Client: Which surface does this nanobody cover on its target, a DUF3768 domain-containing protein from an unclassified Caulobacter?
The target sequence is: MALTRRVAAVAQLNDEHRAYPGPGWVLSAGVEALGAERRAAITLAVKAYDAFGVDADPIGERSFGAFEAAGCRLVWVIEYYDLNYQHGSLNPGDPRVTRRLLKVMLAEEYRPGVRR
The starting nanobody is: QVQLQESGGGLVQAGGSLRLSCAASGSISSNYPMGWYRQAPGKEREFVAGIVPGGGTGYADSVKGRFTISRDNAKNTVYLQMNSLKPEDTAVYYCAVVSPDSIGGNLFAVSNAAYWGQGTQVTVSS

Consultant: It covers several strands and their neighbouring loops. Numbering each chain sequentially, without an antibody scheme, the target offers hydrophobic Val26 and Leu101, aromatic Tyr81 and Tyr85, and charged Glu79, Lys103 and Glu109. The binder's CDR3 makes much of the contact. All structures and effects on binding here come from computation rather than measurement. Each variant is compared with the parent, the best design so far.

Client: Binder Asn106, in CDR3, rests against target Gln86. What does Asn106 to Leu do?

Consultant: It is predicted to diminish binding, and the variant has no reliable docked position. Leucine is similar in size, so the polar amide may matter, either beside the glutamine or in shaping the loop.

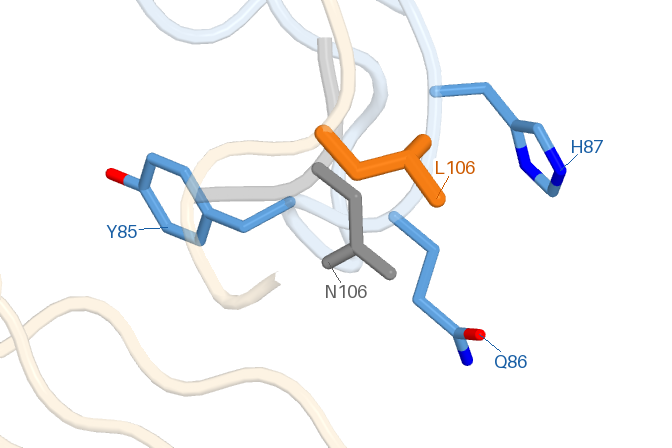
Asn106 to Leu near target Tyr85, Gln86 and His87, with the old side chain gray, the new one orange and target residues blue. Here and below, any dashes link polar atoms that lie close in one sampled model; the text follows the consensus of the predictions, so the two can differ.

Client: What about Ile103 to Lys, where CDR3 lies against target Glu79 and Tyr110?

Consultant: Predicted binding is about the same, so isoleucine stays. Lysine only brushes those residues and their neighbours. It forms no steady salt bridge with Glu79, and nearby target Arg111 and Arg115 may offset any attraction.

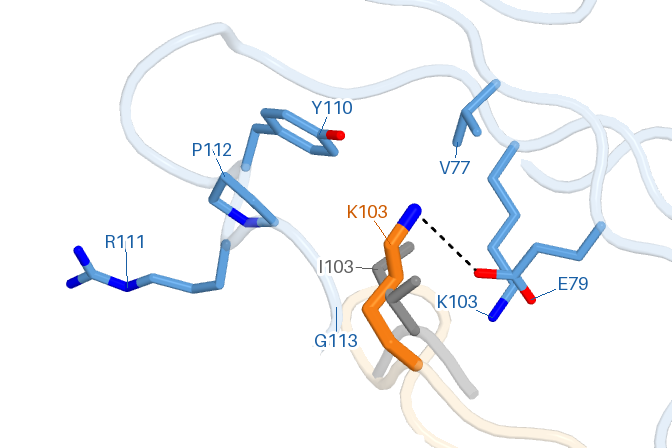
Ile103 to Lys among target residues including Glu79, Tyr110, Arg111 and Pro112.

Client: Binder Asp101, also in CDR3, sits near the like charge of target Glu109. And Asp101 to Glu?

Consultant: That is predicted to boost binding, and the variant becomes the parent. The charges remain close, but Glu101 now meets target Ser28 and Met105. The extra methylene probably supplies useful reach, although binder Val52 loses contact with target Leu101.

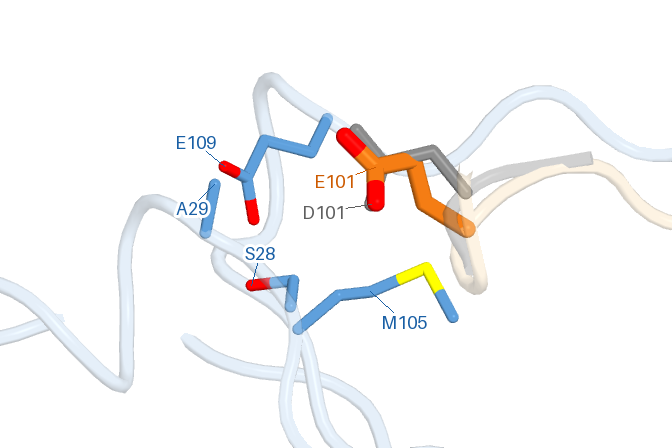
Asp101 to Glu beside target Ser28, Ala29, Met105 and Glu109.

Client: In CDR2, Gly54 grazes target Pro23, and Thr57 lightly touches Arg99 and the Leu83 to Tyr85 stretch. How do Gly54 to Thr and Thr57 to Pro fare together?

Consultant: The pair is predicted to diminish binding. Thr54 packs against target Pro23 and Gly24 and hydrogen-bonds to the Gly24 backbone, while Pro57's backbone bonds to target Arg99. However, binder Glu101 loses target Met105. Both edits restrict the backbone, so strain may outweigh the gains, but neither can be singled out.

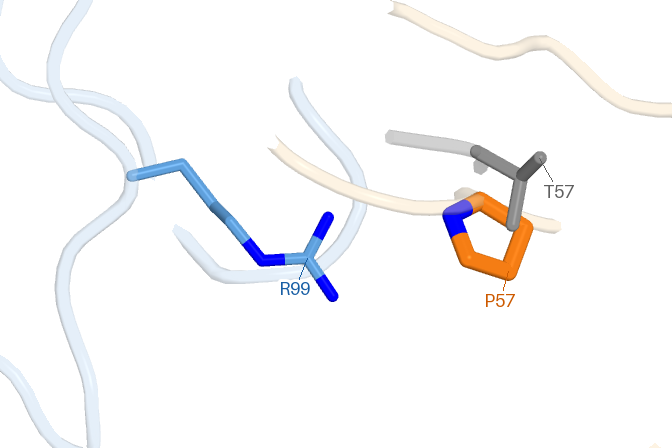
Thr57 to Pro beside target Arg99.

Client: Gly58 in CDR2 makes only glancing contact with target Asn84. What follows from Gly58 to His?

Consultant: It is predicted to diminish binding sharply, leaving the binder's placement uncertain. There may be no room for a ring so near the target's Asn84 loop.

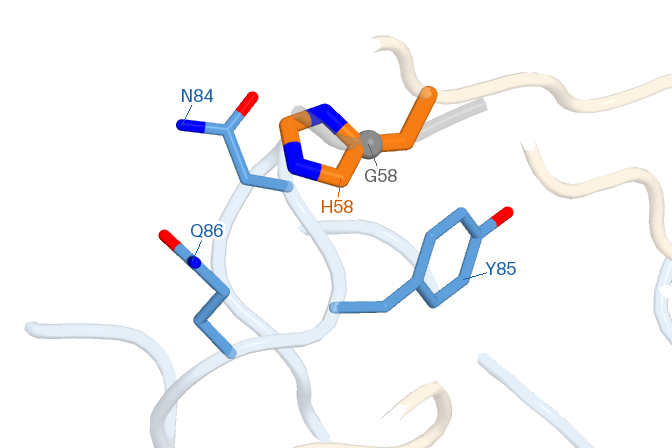
Gly58 to His near target Asn84, Tyr85 and Gln86.

Client: In CDR3, Gly105 skims target Tyr81 and Tyr85 through His87, and Phe108 leans on Tyr85. What of Gly105 to Asn with Phe108 to Tyr?

Consultant: Binding is predicted to hold steady, and the parent stays. Asn105 contacts target His87 and Gly88, with a backbone hydrogen bond to His87, while Tyr108 still meets Tyr85. Keeping an aromatic ring plausibly preserves the packing, but the added contacts bring no net benefit.

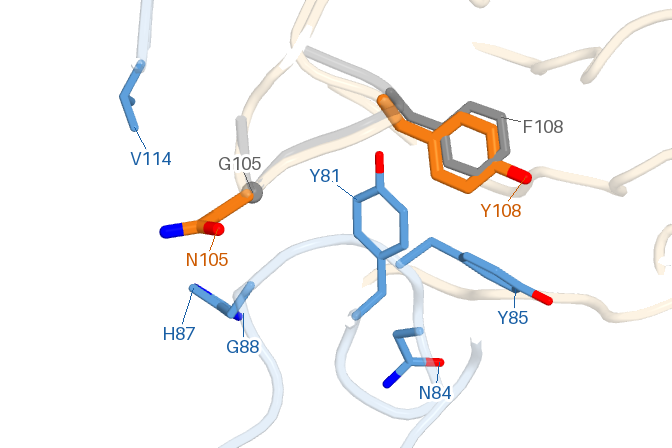
Gly105 to Asn and Phe108 to Tyr, with target residues including Tyr81, Tyr85, His87 and Gly88.

Client: Binder Glu101 touches target Ser28 and Met105. Binder Leu107 packs against target Tyr81 and Tyr85 and pairs backbones with Tyr85. Suppose we combine Glu101 to Ser and Leu107 to Met?

Consultant: Together they are predicted to diminish binding greatly, and no dependable complex emerges. Serine lacks glutamate's reach, and flexible methionine may fit the tyrosines less well than branched leucine. Either or both could be responsible.

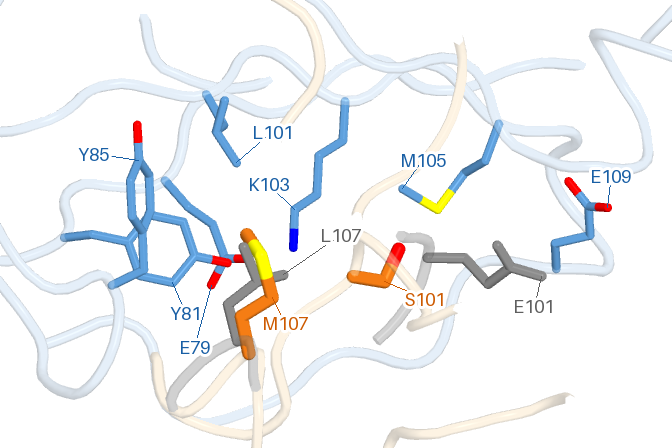
Glu101 to Ser and Leu107 to Met, laid onto the parent's pose, with target residues including Tyr81, Tyr85, Met105 and Glu109.

Client: Tyr59 in CDR2 has backbone hydrogen bonds with target Asn84 and Gln86. Does Tyr59 to Arg matter?

Consultant: Predicted binding is essentially unchanged, so tyrosine remains. Arginine keeps both bonds, which suggests that they do not depend on the aromatic ring. A few hydrogen bonds appear elsewhere without shifting the balance.

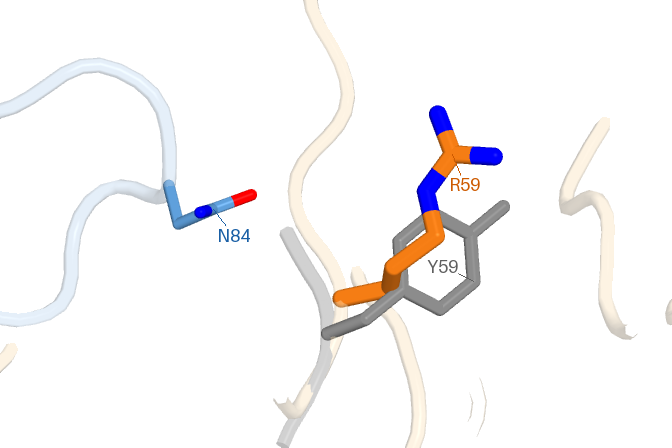
Tyr59 to Arg beside target Asn84.

Client: Take Asn106 to Tyr with Leu107 to Met, where the binder meets target Gln86 and the two tyrosines, respectively. What happens?

Consultant: This variant is predicted to diminish binding severely and finds no convincing placement. Both replacements of Asn106 accompany losses, as do both appearances of Met107. This part of CDR3 may need a close fit, though methionine's own effect is not isolated.

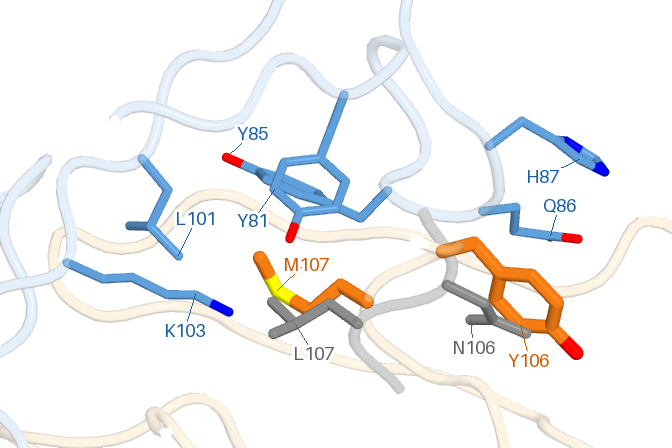
Asn106 to Tyr and Leu107 to Met, with target residues including Tyr81, Tyr85, Gln86 and Leu101.

Client: Gly56 in CDR2 hardly reaches target Tyr85 and Arg99. Pro100 in CDR3 sits on target Val26, with a backbone hydrogen bond to Lys103. How about Gly56 to Leu and Pro100 to Ile?

Consultant: They are predicted to boost binding greatly, and both enter the parent. Leu56 packs against target Tyr85 and Arg99. Ile100 keeps the hydrogen bond and spreads across target Val26, Leu27, Ser28 and Lys103. Both probably bury surface that was poorly covered, since even arginine and lysine have nonpolar stems. Binder Asn31 also gains a hydrogen bond to target Glu32. The credit belongs to the pair.

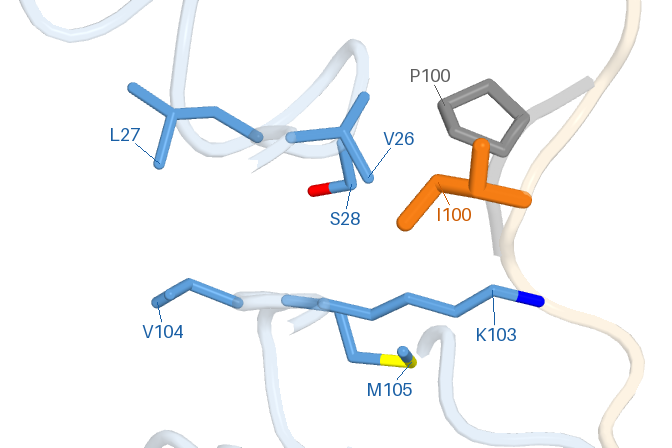
Pro100 to Ile among target residues including Val26, Leu27, Ser28 and Lys103.

Client: In this parent, binder Tyr59 still bonds to target Asn84 and Gln86. What does Tyr59 to Arg do here?

Consultant: Again there is little predicted change, and tyrosine is kept. Arginine retains only the Asn84 bond, and binder Asn31 loses its bond to target Glu32. The position seems to accept either side chain.

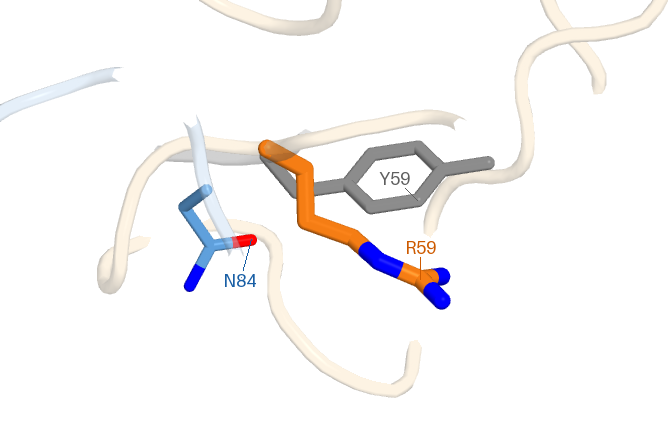
Tyr59 to Arg in the updated parent, beside target Asn84.

Client: Val52 in CDR2 contacts target Tyr85, and the backbone of Gly104 in CDR3 bonds to target Glu79. What about Val52 to Phe plus Gly104 to Arg?

Consultant: The combination is predicted to diminish binding substantially, with no trustworthy arrangement of the two proteins. Both edits add considerable bulk, so crowding is plausible at either site. Arginine's possible attraction to Glu79 does not rescue the pair.

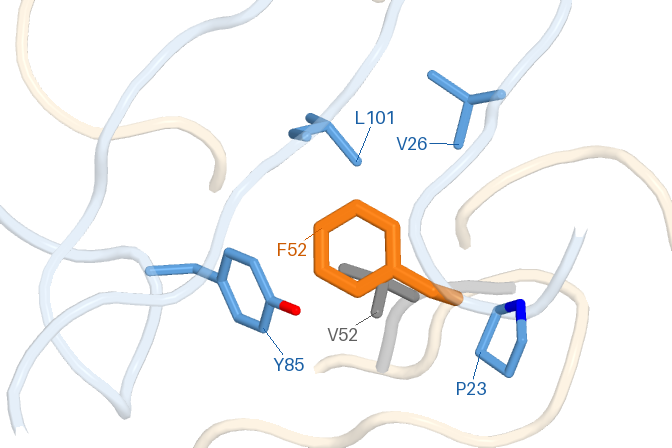
Val52 to Phe near target Pro23, Val26, Tyr85 and Leu101.

Client: Binder Ser102 has a backbone hydrogen bond with target Lys103, as Gly104 does with Glu79. What comes of Ser102 to Gly and Gly104 to Leu?

Consultant: These are predicted to diminish binding markedly. Both hydrogen bonds disappear: Gly102 only skims the target, and Leu104 packs against target Glu79 and Arg115 instead. Binder Glu101 also loses target Met105. Moving the glycine may reshape the loop, though neither replacement of Gly104 comes alone.

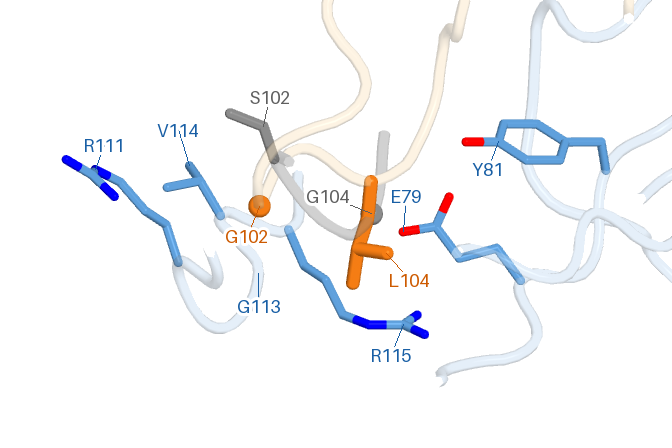
Ser102 to Gly and Gly104 to Leu, with target residues including Glu79, Tyr81, Arg111 and Arg115.

Client: Binder Leu107 now touches target Tyr81, Tyr85 and Leu101. What is the effect of Leu107 to Gly?

Consultant: By itself it is predicted to diminish binding drastically, and the docking becomes uncertain. Removing the side chain probably empties a hydrophobic niche and loosens the backbone that pairs with target Tyr85.

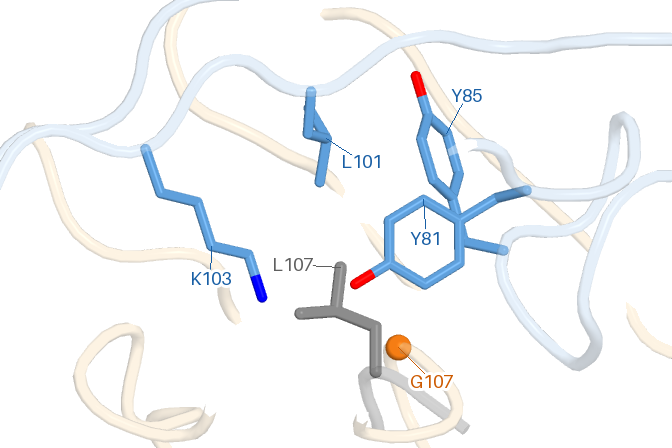
Leu107 to Gly among target Tyr81, Tyr85, Leu101 and Lys103.

Client: Binder Leu56 covers target Tyr85 and Arg99. Binder Glu101 meets target Ser28, Met105 and Glu109 and pairs backbones with Arg111. And if we apply Leu56 to Gly and Glu101 to Asp?

Consultant: Restoring those starting residues is predicted to diminish binding greatly. Gly56 just grazes Tyr85, while Asp101 loses the packing and backbone bond but stays near Glu109's negative charge. That fits the earlier benefit of glutamate's length, without revealing Leu56's separate share.

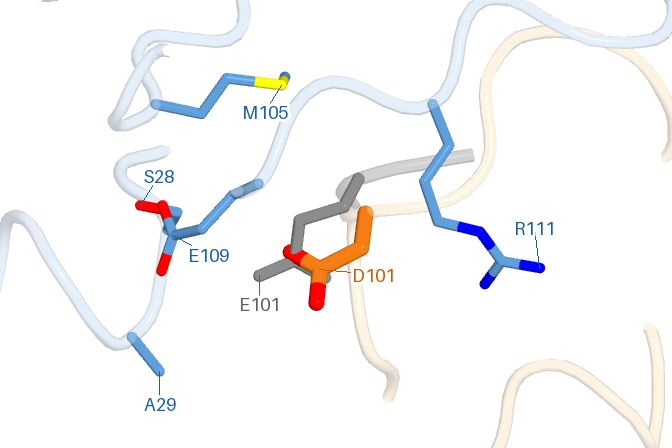
Glu101 to Asp with target Ser28, Ala29, Met105, Glu109 and Arg111.

Client: Binder Phe108 rests on target Tyr85. How does Phe108 to Leu compare?

Consultant: It is predicted to diminish binding. Leucine still touches Tyr85 and adds backbone hydrogen bonds with it and target Gln86. Yet binder Pro33 loses target Val26, Leu56 loses Tyr85, and Tyr59 loses Gln86. The ring may support the surrounding interface, consistent with tyrosine being tolerated in the earlier pair.

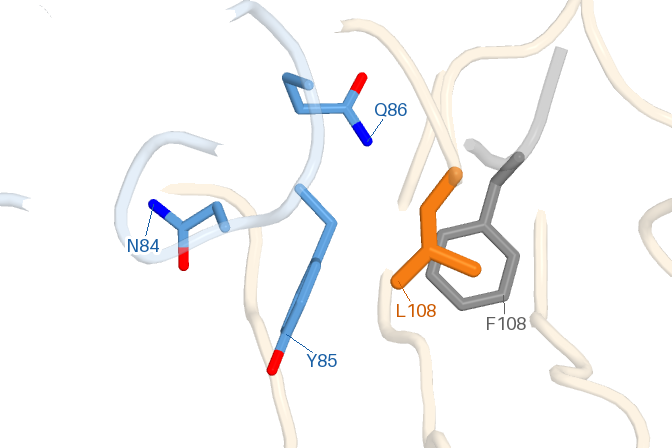
Phe108 to Leu beside target Asn84, Tyr85 and Gln86.

Client: In CDR1, Ser27 has no lasting target contact, and Tyr32 lies against target Ala29. What about Ser27 to Phe with Tyr32 to Met?

Consultant: The pair is predicted to boost binding and is carried forward. Phe27 only brushes target Glu32, and Met32 keeps the Ala29 contact, so their own contacts explain little. Binder Asn31, however, gains packing and a backbone hydrogen bond with target Leu27, and binder Val52 regains target Leu101. The edits may help indirectly by repositioning CDR1.

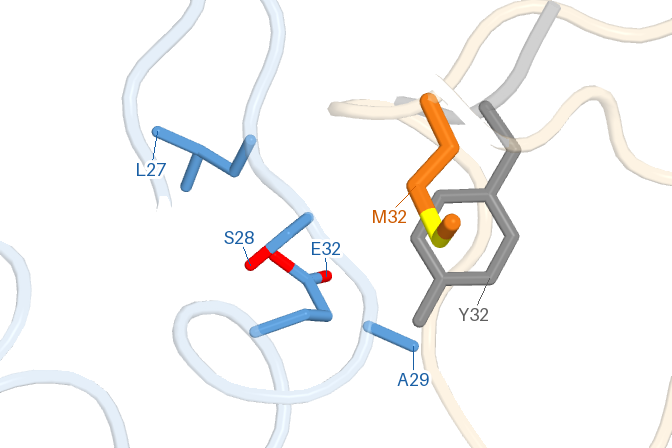
Tyr32 to Met near target Leu27, Ser28, Ala29 and Glu32.

Client: Which design is best overall?

Consultant: That variant, carrying Ser27 to Phe, Tyr32 to Met, Gly56 to Leu, Pro100 to Ile and Asp101 to Glu. Together they are predicted to boost binding greatly over the start, with a confidently modelled interface.
Its sequence is: QVQLQESGGGLVQAGGSLRLSCAASGFISSNMPMGWYRQAPGKEREFVAGIVPGGLTGYADSVKGRFTISRDNAKNTVYLQMNSLKPEDTAVYYCAVVSIESIGGNLFAVSNAAYWGQGTQVTVSS

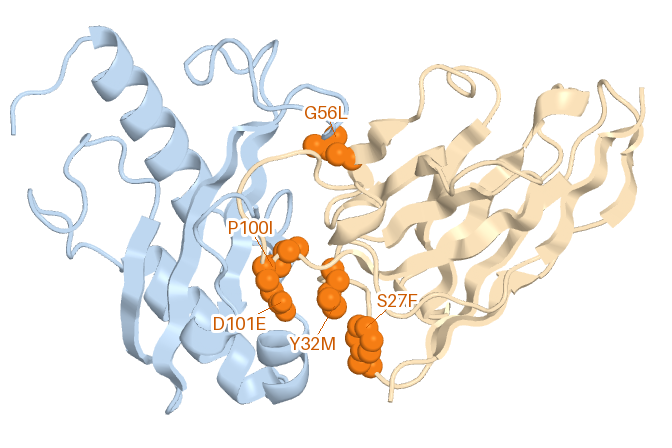
The whole final complex, with the target pale blue, the binder pale orange and side chains that differ from the start as orange spheres.

Client: So what does this target want from a binder?

Consultant: The predictions favor hydrophobic cover on two patches. Around target Tyr81, Tyr85 and Leu101, that means binder Leu107, supported by Val52, Leu56 and an aromatic ring at 108. Along target Val26 to Ser28, it means binder Ile100, whose gain is shared with Leu56, alongside Pro33 and Pro53. Binder position 101 does better with glutamate's reach than with aspartate, despite the nearby like charge, and Phe27 with Met32 appears to help seat Asn31.

The predictions also favor keeping binder Gly58 and polar Asn106 and, on evidence from paired edits only, Ser102 and Gly104 with their backbone bonds. Positive charge at binder 59 or 103 brings no predicted gain. Avoid stripping the side chain from 107, adding bulk at 58, or combining restrictive edits at 54 and 57, and be wary of bulk at 52 and 104. New contacts seem to help only when the surrounding loops keep their fit.